Mutational analysis of a minibinder against a HutD-family protein

The target is a HutD-family protein from Liquorilactobacillus.

Target sequence: MLLKRAENCQTTQWSGGKTTELYIFPEKSSYLEKNFDFRFSFATVDVKLSKFTSLPGYKRILMPLSNSIELNNGKQDTTIQVGNAYEFDGGTPIESKGISTDVNVMLNHEFNGQISLIEEENKVVKTSMDYIGVFNLGSEIELELKNEKLVLFPKDCVIIDNANGENLNVNLNVVGDVKRIILFEVKKGDEAV

Starting 63-residue minibinder: MSFFFEFLSEEEKERFERLFMQLYRIVRRMYYEAQANGDPDAEELRELLRIMENLYFMLFGEP

Predicted starting complex, target first:
């Protein structure tokens, strides 16, 4: 397991807010070069109207966390409620309305993924996905996997490399009153025929 | 308050971004080479990459 303490995650300021990169794969890839396979991020959007970066060749999955947001792709408006994940084509021009925090996954064509919100005091996550991110937005949690135990403080993240596709039981126990954990999961897809 | 960057044409912005990315890739290559050789300059190059990434997001990046 790769433990990423909140202070060790890179946060960048942009014109409408800030974004924290929780994980990028492969390790030597970069967001700026657009040569990554997938990327987990957490953002604060401080402006009512913003324009998403165009990412041709990527899918995006977005979950707002503090307020609902409205996305416009030039054809339709879609309102995304807090805690609901929404997948869209990263190459399409998108305008966003609403001030909110969010989490996001960017995926190239080789990967599929999902974002889930866990609000339970005790949870066993059963997964066989290839890469799992556990991002704590609540009170301190205890995480156990395969007899390894970790403590995650607020805004800490753990990355689990499961590229061999084993069936995992990730035990999560919240120590405190605020139960808010974001689960990122990605899996390398089947080859297109 | 507008940055001078907002006064550039779309073509000028695209040219600036292309040149910026050329420089960024050079610095990344230097960083990984320095890191592989145990060169103490690797730490300064990592900080330079952080600065360049912040500047990129200030000029071009959105959520």

All structures and changes in binding described here are predictions, and none has been measured.

Scoring R25K, R50Y and P63H together predicts better binding than for the starting design. At the binder's C-terminus, H63 keeps the proline's packing against target W14 and F52 and its backbone hydrogen bond to R60, while adding contact with V45 and hydrogen bonds to S50, D102 and the K51 backbone. In the second helix, Y50 reaches target Q10, where arginine made no steady contact, and in the first, K25 rests on target E33 as R25 did. Either new ring could contribute, and all three mutations pass into the current lead.

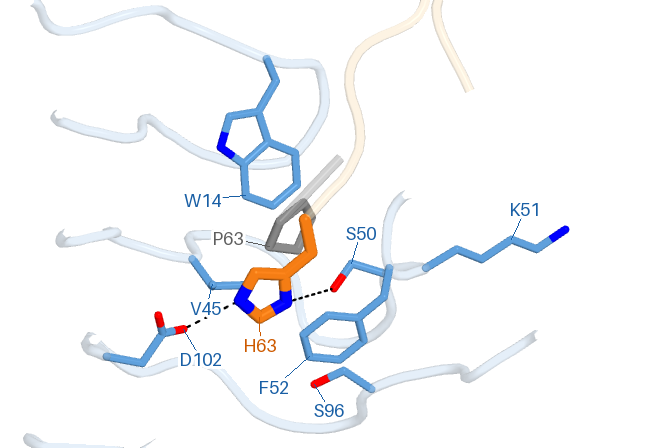
P63H beside target W14, V45, S50, F52 and D102, with the old side chain in gray, the new one in orange and target residues in blue. Dashes in these pictures mark polar contacts in a single prediction; the text goes by what most predictions agree on, which may be fewer bonds.

The K25E, R28I, E53A variant is predicted to bind far worse than the current lead. No reliable pose emerges, so only the old contacts offer an explanation. Binder R28 formed a salt bridge with target E33 and hydrogen-bonded to the backbone of target K28 and S29, neither of which isoleucine can do. K25E also places a negative charge where lysine met E33, and E53A removes a side chain that touched target Q10 and L32.

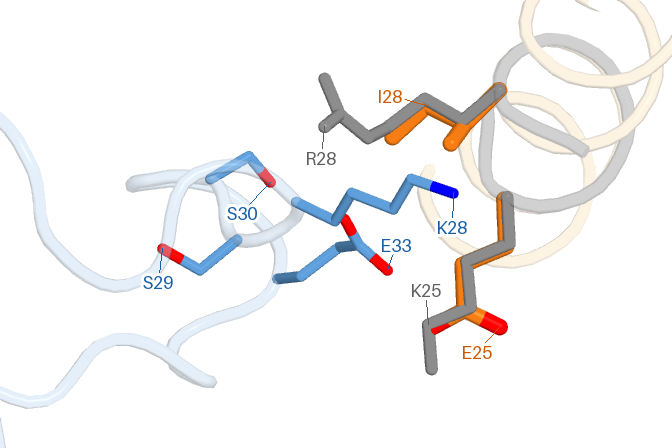
R28I and K25E with target K28, S29, S30 and E33.

For F20Y with E62R, the prediction is greatly weakened binding, again without a dependable structure. Binder F20 only grazed target L32, whereas E62, in the terminal loop, lay against target K51. An arginine beside that lysine could be repelled, though the effect of the added tyrosine hydroxyl cannot be separated out.

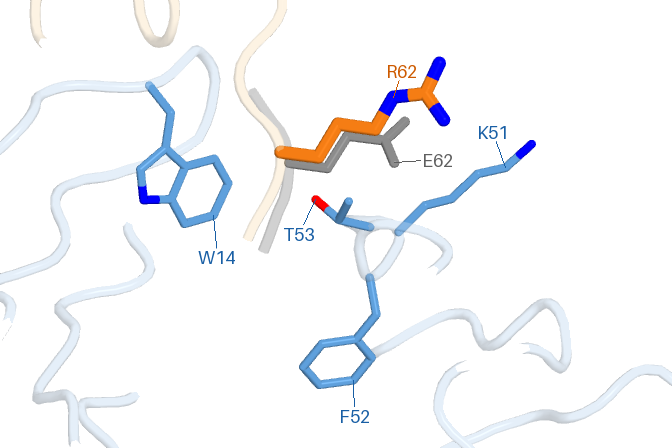
E62R with target W14, K51, F52 and T53.

Our model estimates that F57S boosts binding. The phenylalanine, in the second helix, packed against target T12, Y31 and L32, while the serine hydrogen-bonds to the backbone of Q13. Binder M58 also gains a backbone-to-backbone hydrogen bond with Q13, and N54 comes against T12. A smaller side chain seems to let the helix settle against this target strand, repaying the lost hydrophobic contact. F57S joins the current lead.

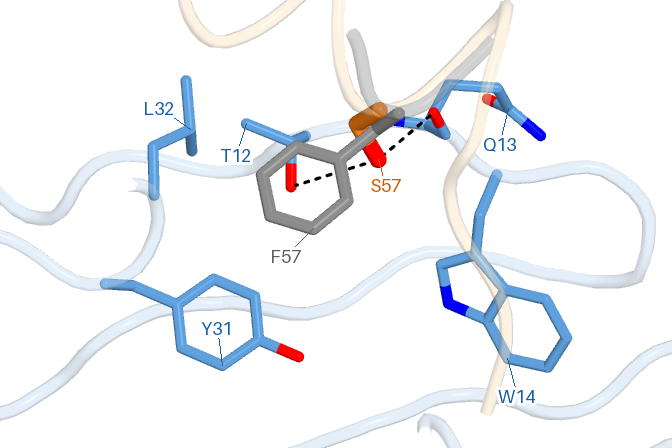
F57S with target T12, Q13, W14, Y31 and L32.

Y56H and E62D leave the design a stronger predicted binder. H56 lies on target L32 just as the tyrosine did, but the terminal loop rearranges. Where E62 only touched target K51, D62 forms a salt bridge with R39, hydrogen-bonds to T12, packs against T19 and Y31, and bonds through its backbone to T19 and T53. Binder H63 exchanges its backbone bond with target K51 for bonding to T53, and M58 gains contact with W14. The shorter acid appears to fit this polar site well, although it is not tested alone. Both mutations are carried forward.

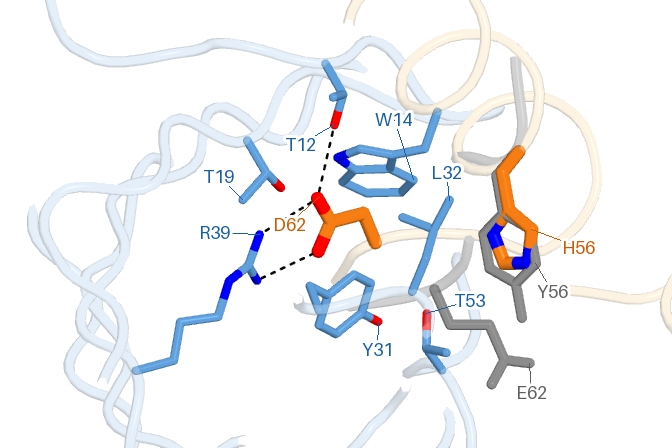
E62D and Y56H, with the old binder overlaid on the new pose, near target T12, T19, Y31, L32, R39 and T53.

Scoring R28H with A36D predicts poorer binding. H28 hydrogen-bonds to target E33 but loses the arginine's salt bridge and its bonds to the backbone of target K28 and S29. D36, at a binder position that had no steady contact, forms a new salt bridge with target K28. That gain apparently fails to cover the losses, and the current lead stands.

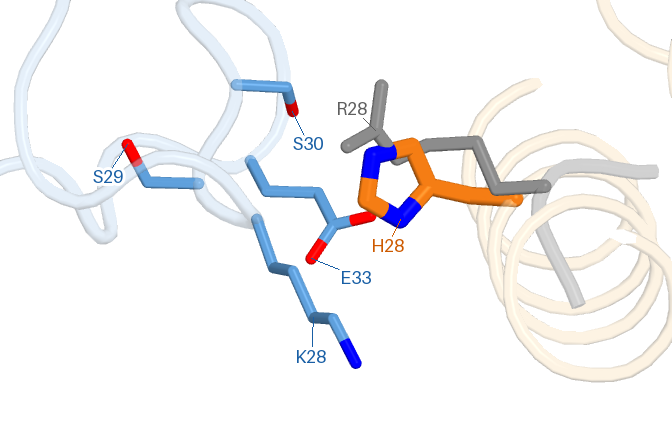
R28H with target K28, S29, S30 and E33.

The R28H, M58I variant is expected to bind far worse. Here H28 scarcely reaches the target, and I58 only brushes target Q13, losing methionine's backbone bond to that residue and its packing on W14. A side chain branched close to the backbone may fit poorly where the second helix ends against the target strand.

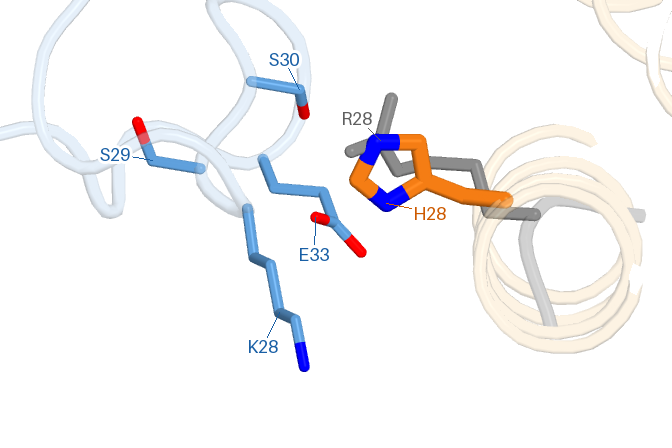
R28H, from the variant also carrying M58I, with target K28, S29, S30 and E33.

With R28V and Y32L, computed binding is much weaker than for the current lead. Neither new residue holds a steady contact. Valine cannot supply the arginine's hydrogen bonds or charge, and leucine gives up the tyrosine's packing on target K28, so the first helix appears to lose its hold on that target loop.

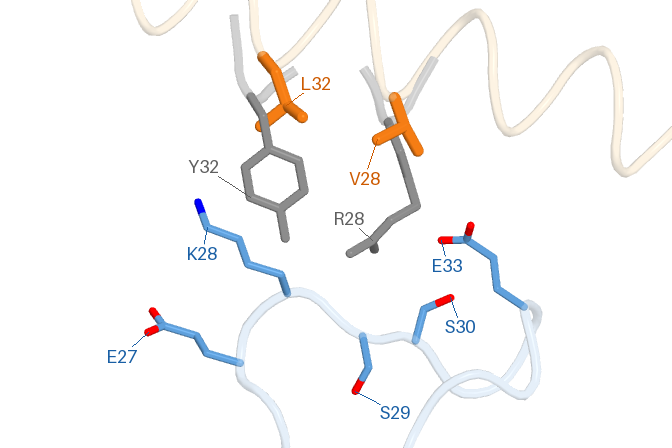
R28V and Y32L with target E27, K28, S29, S30 and E33.

The model estimates that Y24N and D62T sharply diminish binding. In the first helix, N24 still touches target L32 but no longer E33, and binder M21 and K25 also lose E33. T62 bonds only to target T53, abandoning the aspartate's contacts with R39, T12, T19 and Y31. Both ends of the interface are disturbed, so either mutation could be responsible.

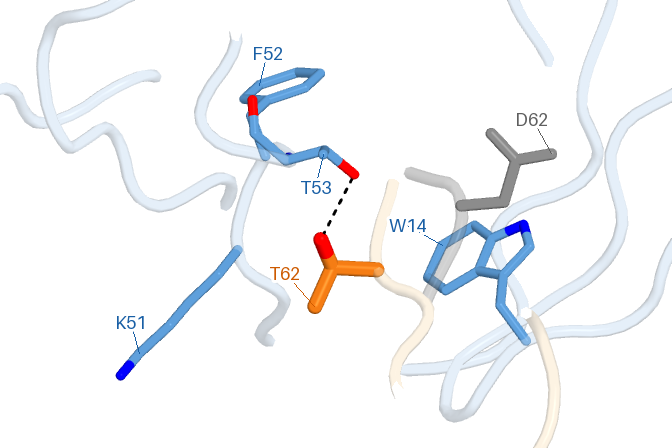
D62T, with the old binder overlaid on the new pose, near target W14, K51, F52 and T53.

Y24H and Y50L leave a far weaker binder in the prediction. H24 retains contact with target L32 and E33 and adds a hydrogen bond to E33, while L50 still meets Q10. Elsewhere, binder M58 loses its backbone bond to target Q13 and R28 its contact with S30. The larger tyrosine rings may help seat the helices, but the contacts do not readily explain so large a decline.

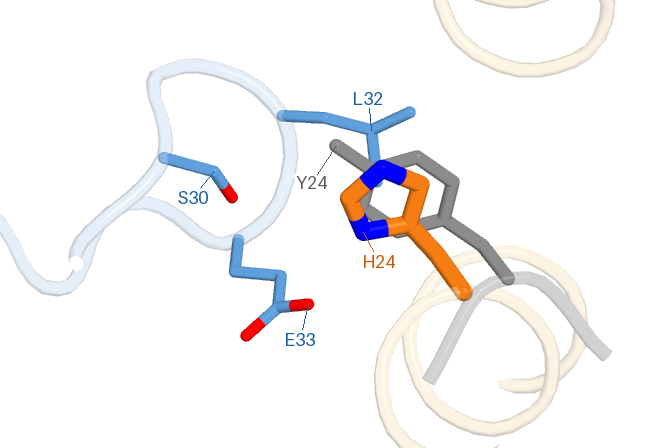
Y24H with target S30, L32 and E33.

Scoring M21I with Y32F predicts essentially unchanged binding. I21 keeps target E33 but loses L32, which binder F20 now contacts. F32 packs on target K28 as the tyrosine did, implying that the hydroxyl is dispensable. The current lead is retained.

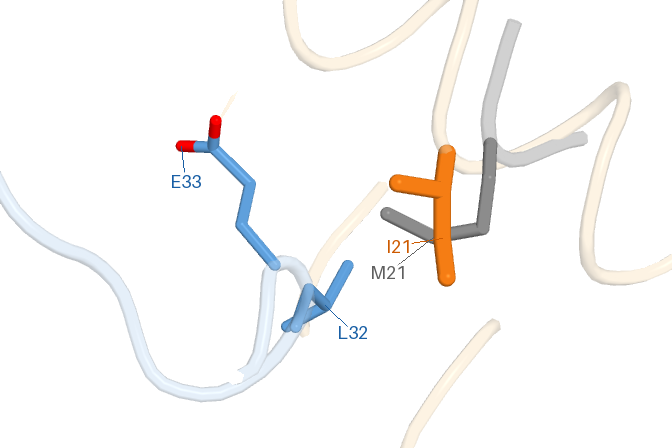
M21I with target L32 and E33.

The E53Q, S57G, D62N variant is predicted to bind worse. Q53 keeps target L32 and adds a hydrogen bond to Q10. Glycine, however, loses the serine's hydrogen bonds to target T12 and Q13, and binder M58 loses its own bond to Q13. N62 occupies much the same site as aspartate but offers target R39 a neutral hydrogen bond in place of a salt bridge. The missing hydroxyl and the missing charge are both plausible causes.

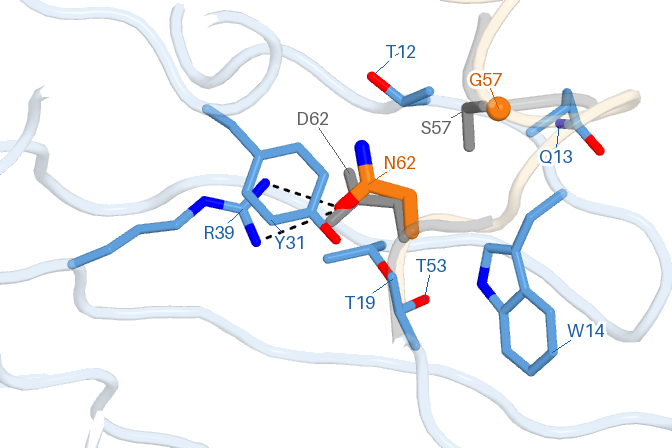
D62N and S57G with target T12, Q13, T19, Y31, R39 and T53.

For R28H alone, predicted binding is weakened. The histidine makes only glancing contact with target K28, S29, S30 and E33, which suggests that arginine's reach and charge are needed to span them. The decline is comparable to that with A36D and smaller than that with M58I, pointing to a separate cost for the isoleucine.

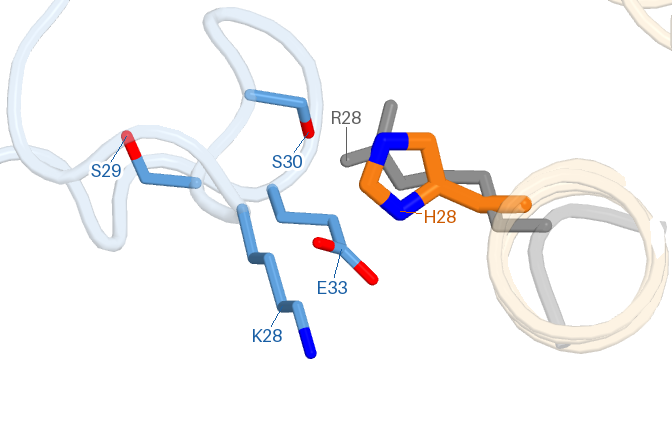
R28H as a single mutation, with target K28, S29, S30 and E33.

Our model estimates that Y24I and H63W greatly reduce binding. W63 preserves the histidine's hydrogen bonds and adds packing against target S50, K51, S96 and D102. I24, though, all but leaves target L32 and E33, and binder R28 loses its hold on target K28, S29 and S30. The damage may lie in the first helix, but the tryptophan's own effect remains unknown.

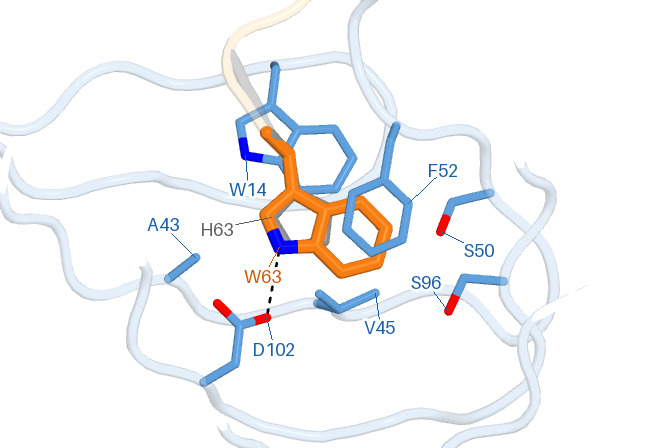
H63W with target W14, A43, V45, S50, F52, S96 and D102.

M58W and D62S are expected to leave a weaker binder. W58 keeps the backbone bond to target Q13 but loses methionine's packing on Q13 and W14. Like the earlier threonine, S62 bonds only to target T53, and binder H63 shifts its backbone bonding from T53 to K51. A small hydroxyl side chain seems unable to hold the loop against target R39.

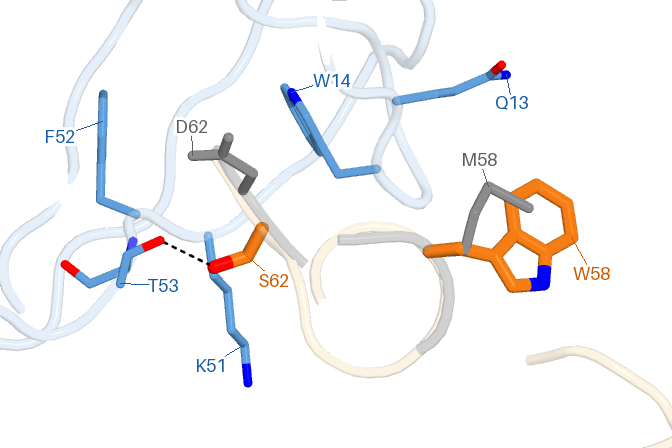
D62S and M58W, with the old binder overlaid on the new pose, near target Q13, W14, K51, F52 and T53.

Scoring H63T predicts far poorer binding. Threonine still touches target W14 and F52 and hydrogen-bonds to K51, T53 and R60, but it reaches neither V45 nor D102. Because this mutation stands alone, the decline can be assigned to it. The likely reason is that the histidine ring both fills the site and bonds to its aspartate.

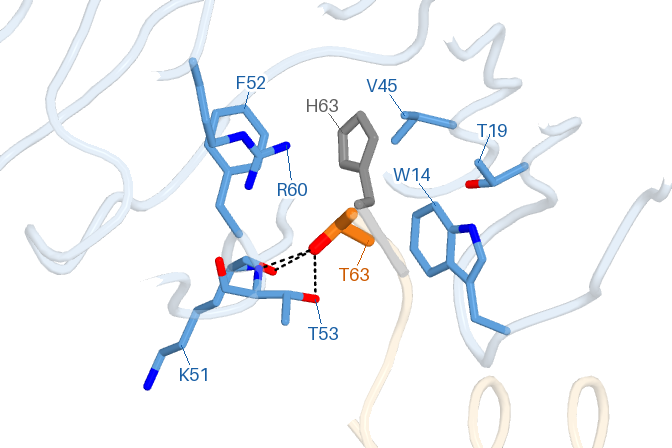
H63T with target W14, V45, K51, F52, T53 and R60.

The M21W, Y50S variant is expected to bind much worse. W21 still packs on target L32 and E33, but binder Y24 and K25 lose E33, and R28 loses its bond to the backbone of target K28. S50 no longer holds target Q10. The bulky tryptophan may displace the first helix, while the serine removes support from the second.

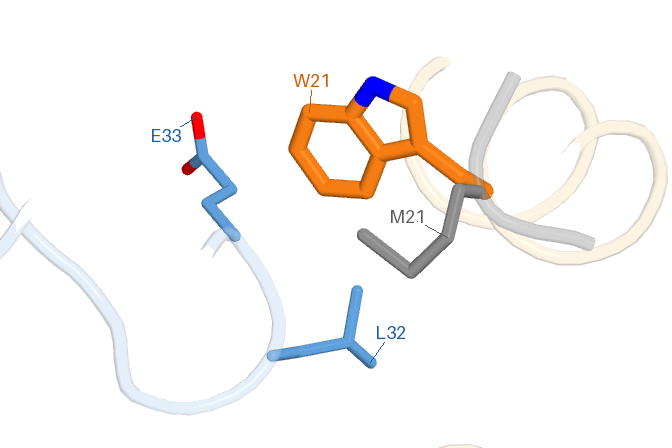
M21W with target L32 and E33.

For R46L, predicted binding is about the same as for the current lead. Neither residue at this position in the second helix makes steady contact with the target. Binder R28 loses its contacts with target S29 and S30 without evident cost, a reason to read individual contacts cautiously. The mutation is not adopted.

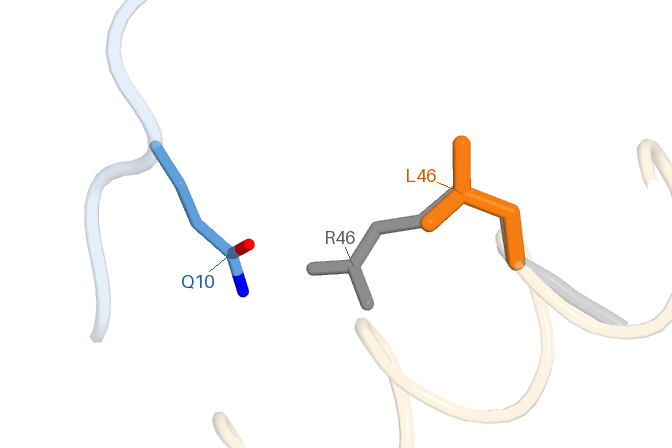
R46L with target Q10.

The best design overall is therefore the fifth variant, which carries R25K, R50Y, Y56H, F57S, E62D and P63H. It has a confidently modelled interface and is predicted to bind far better than the starting design.

Final sequence: MSFFFEFLSEEEKERFERLFMQLYKIVRRMYYEAQANGDPDAEELRELLYIMENLHSMLFGDH

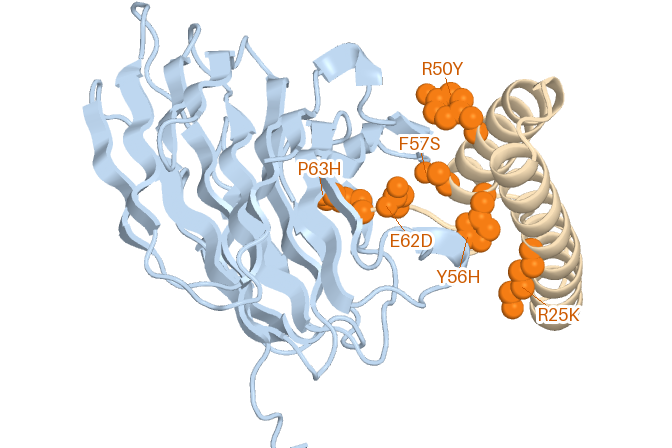
The final complex, with the target in pale blue, the binder in pale orange and side chains that differ from the start as orange spheres.

The predictions favor a binder that holds three parts of this target. Around target K28 to E33, they favor a long, positively charged arginine at binder position 28, supported by tyrosine at 24, an aromatic ring at 32 and a moderately sized hydrophobic residue at 21. Along target Q10 to W14, they favor a small hydrogen-bonding serine at binder position 57, a flexible methionine at 58 and perhaps tyrosine at 50. For the binder's terminal loop, they favor aspartate at 62 to pair with target R39, and histidine at 63 to pack among target W14, V45 and F52 while bonding to D102.

The clearest choices to avoid, each tested singly, are histidine at binder position 28, phenylalanine at 57 and threonine at 63. Variants that replace Y24 or M58, remove the negative charge at 62 or put tryptophan at 21 also have weaker predicted binding, although each carries other mutations that may share the responsibility.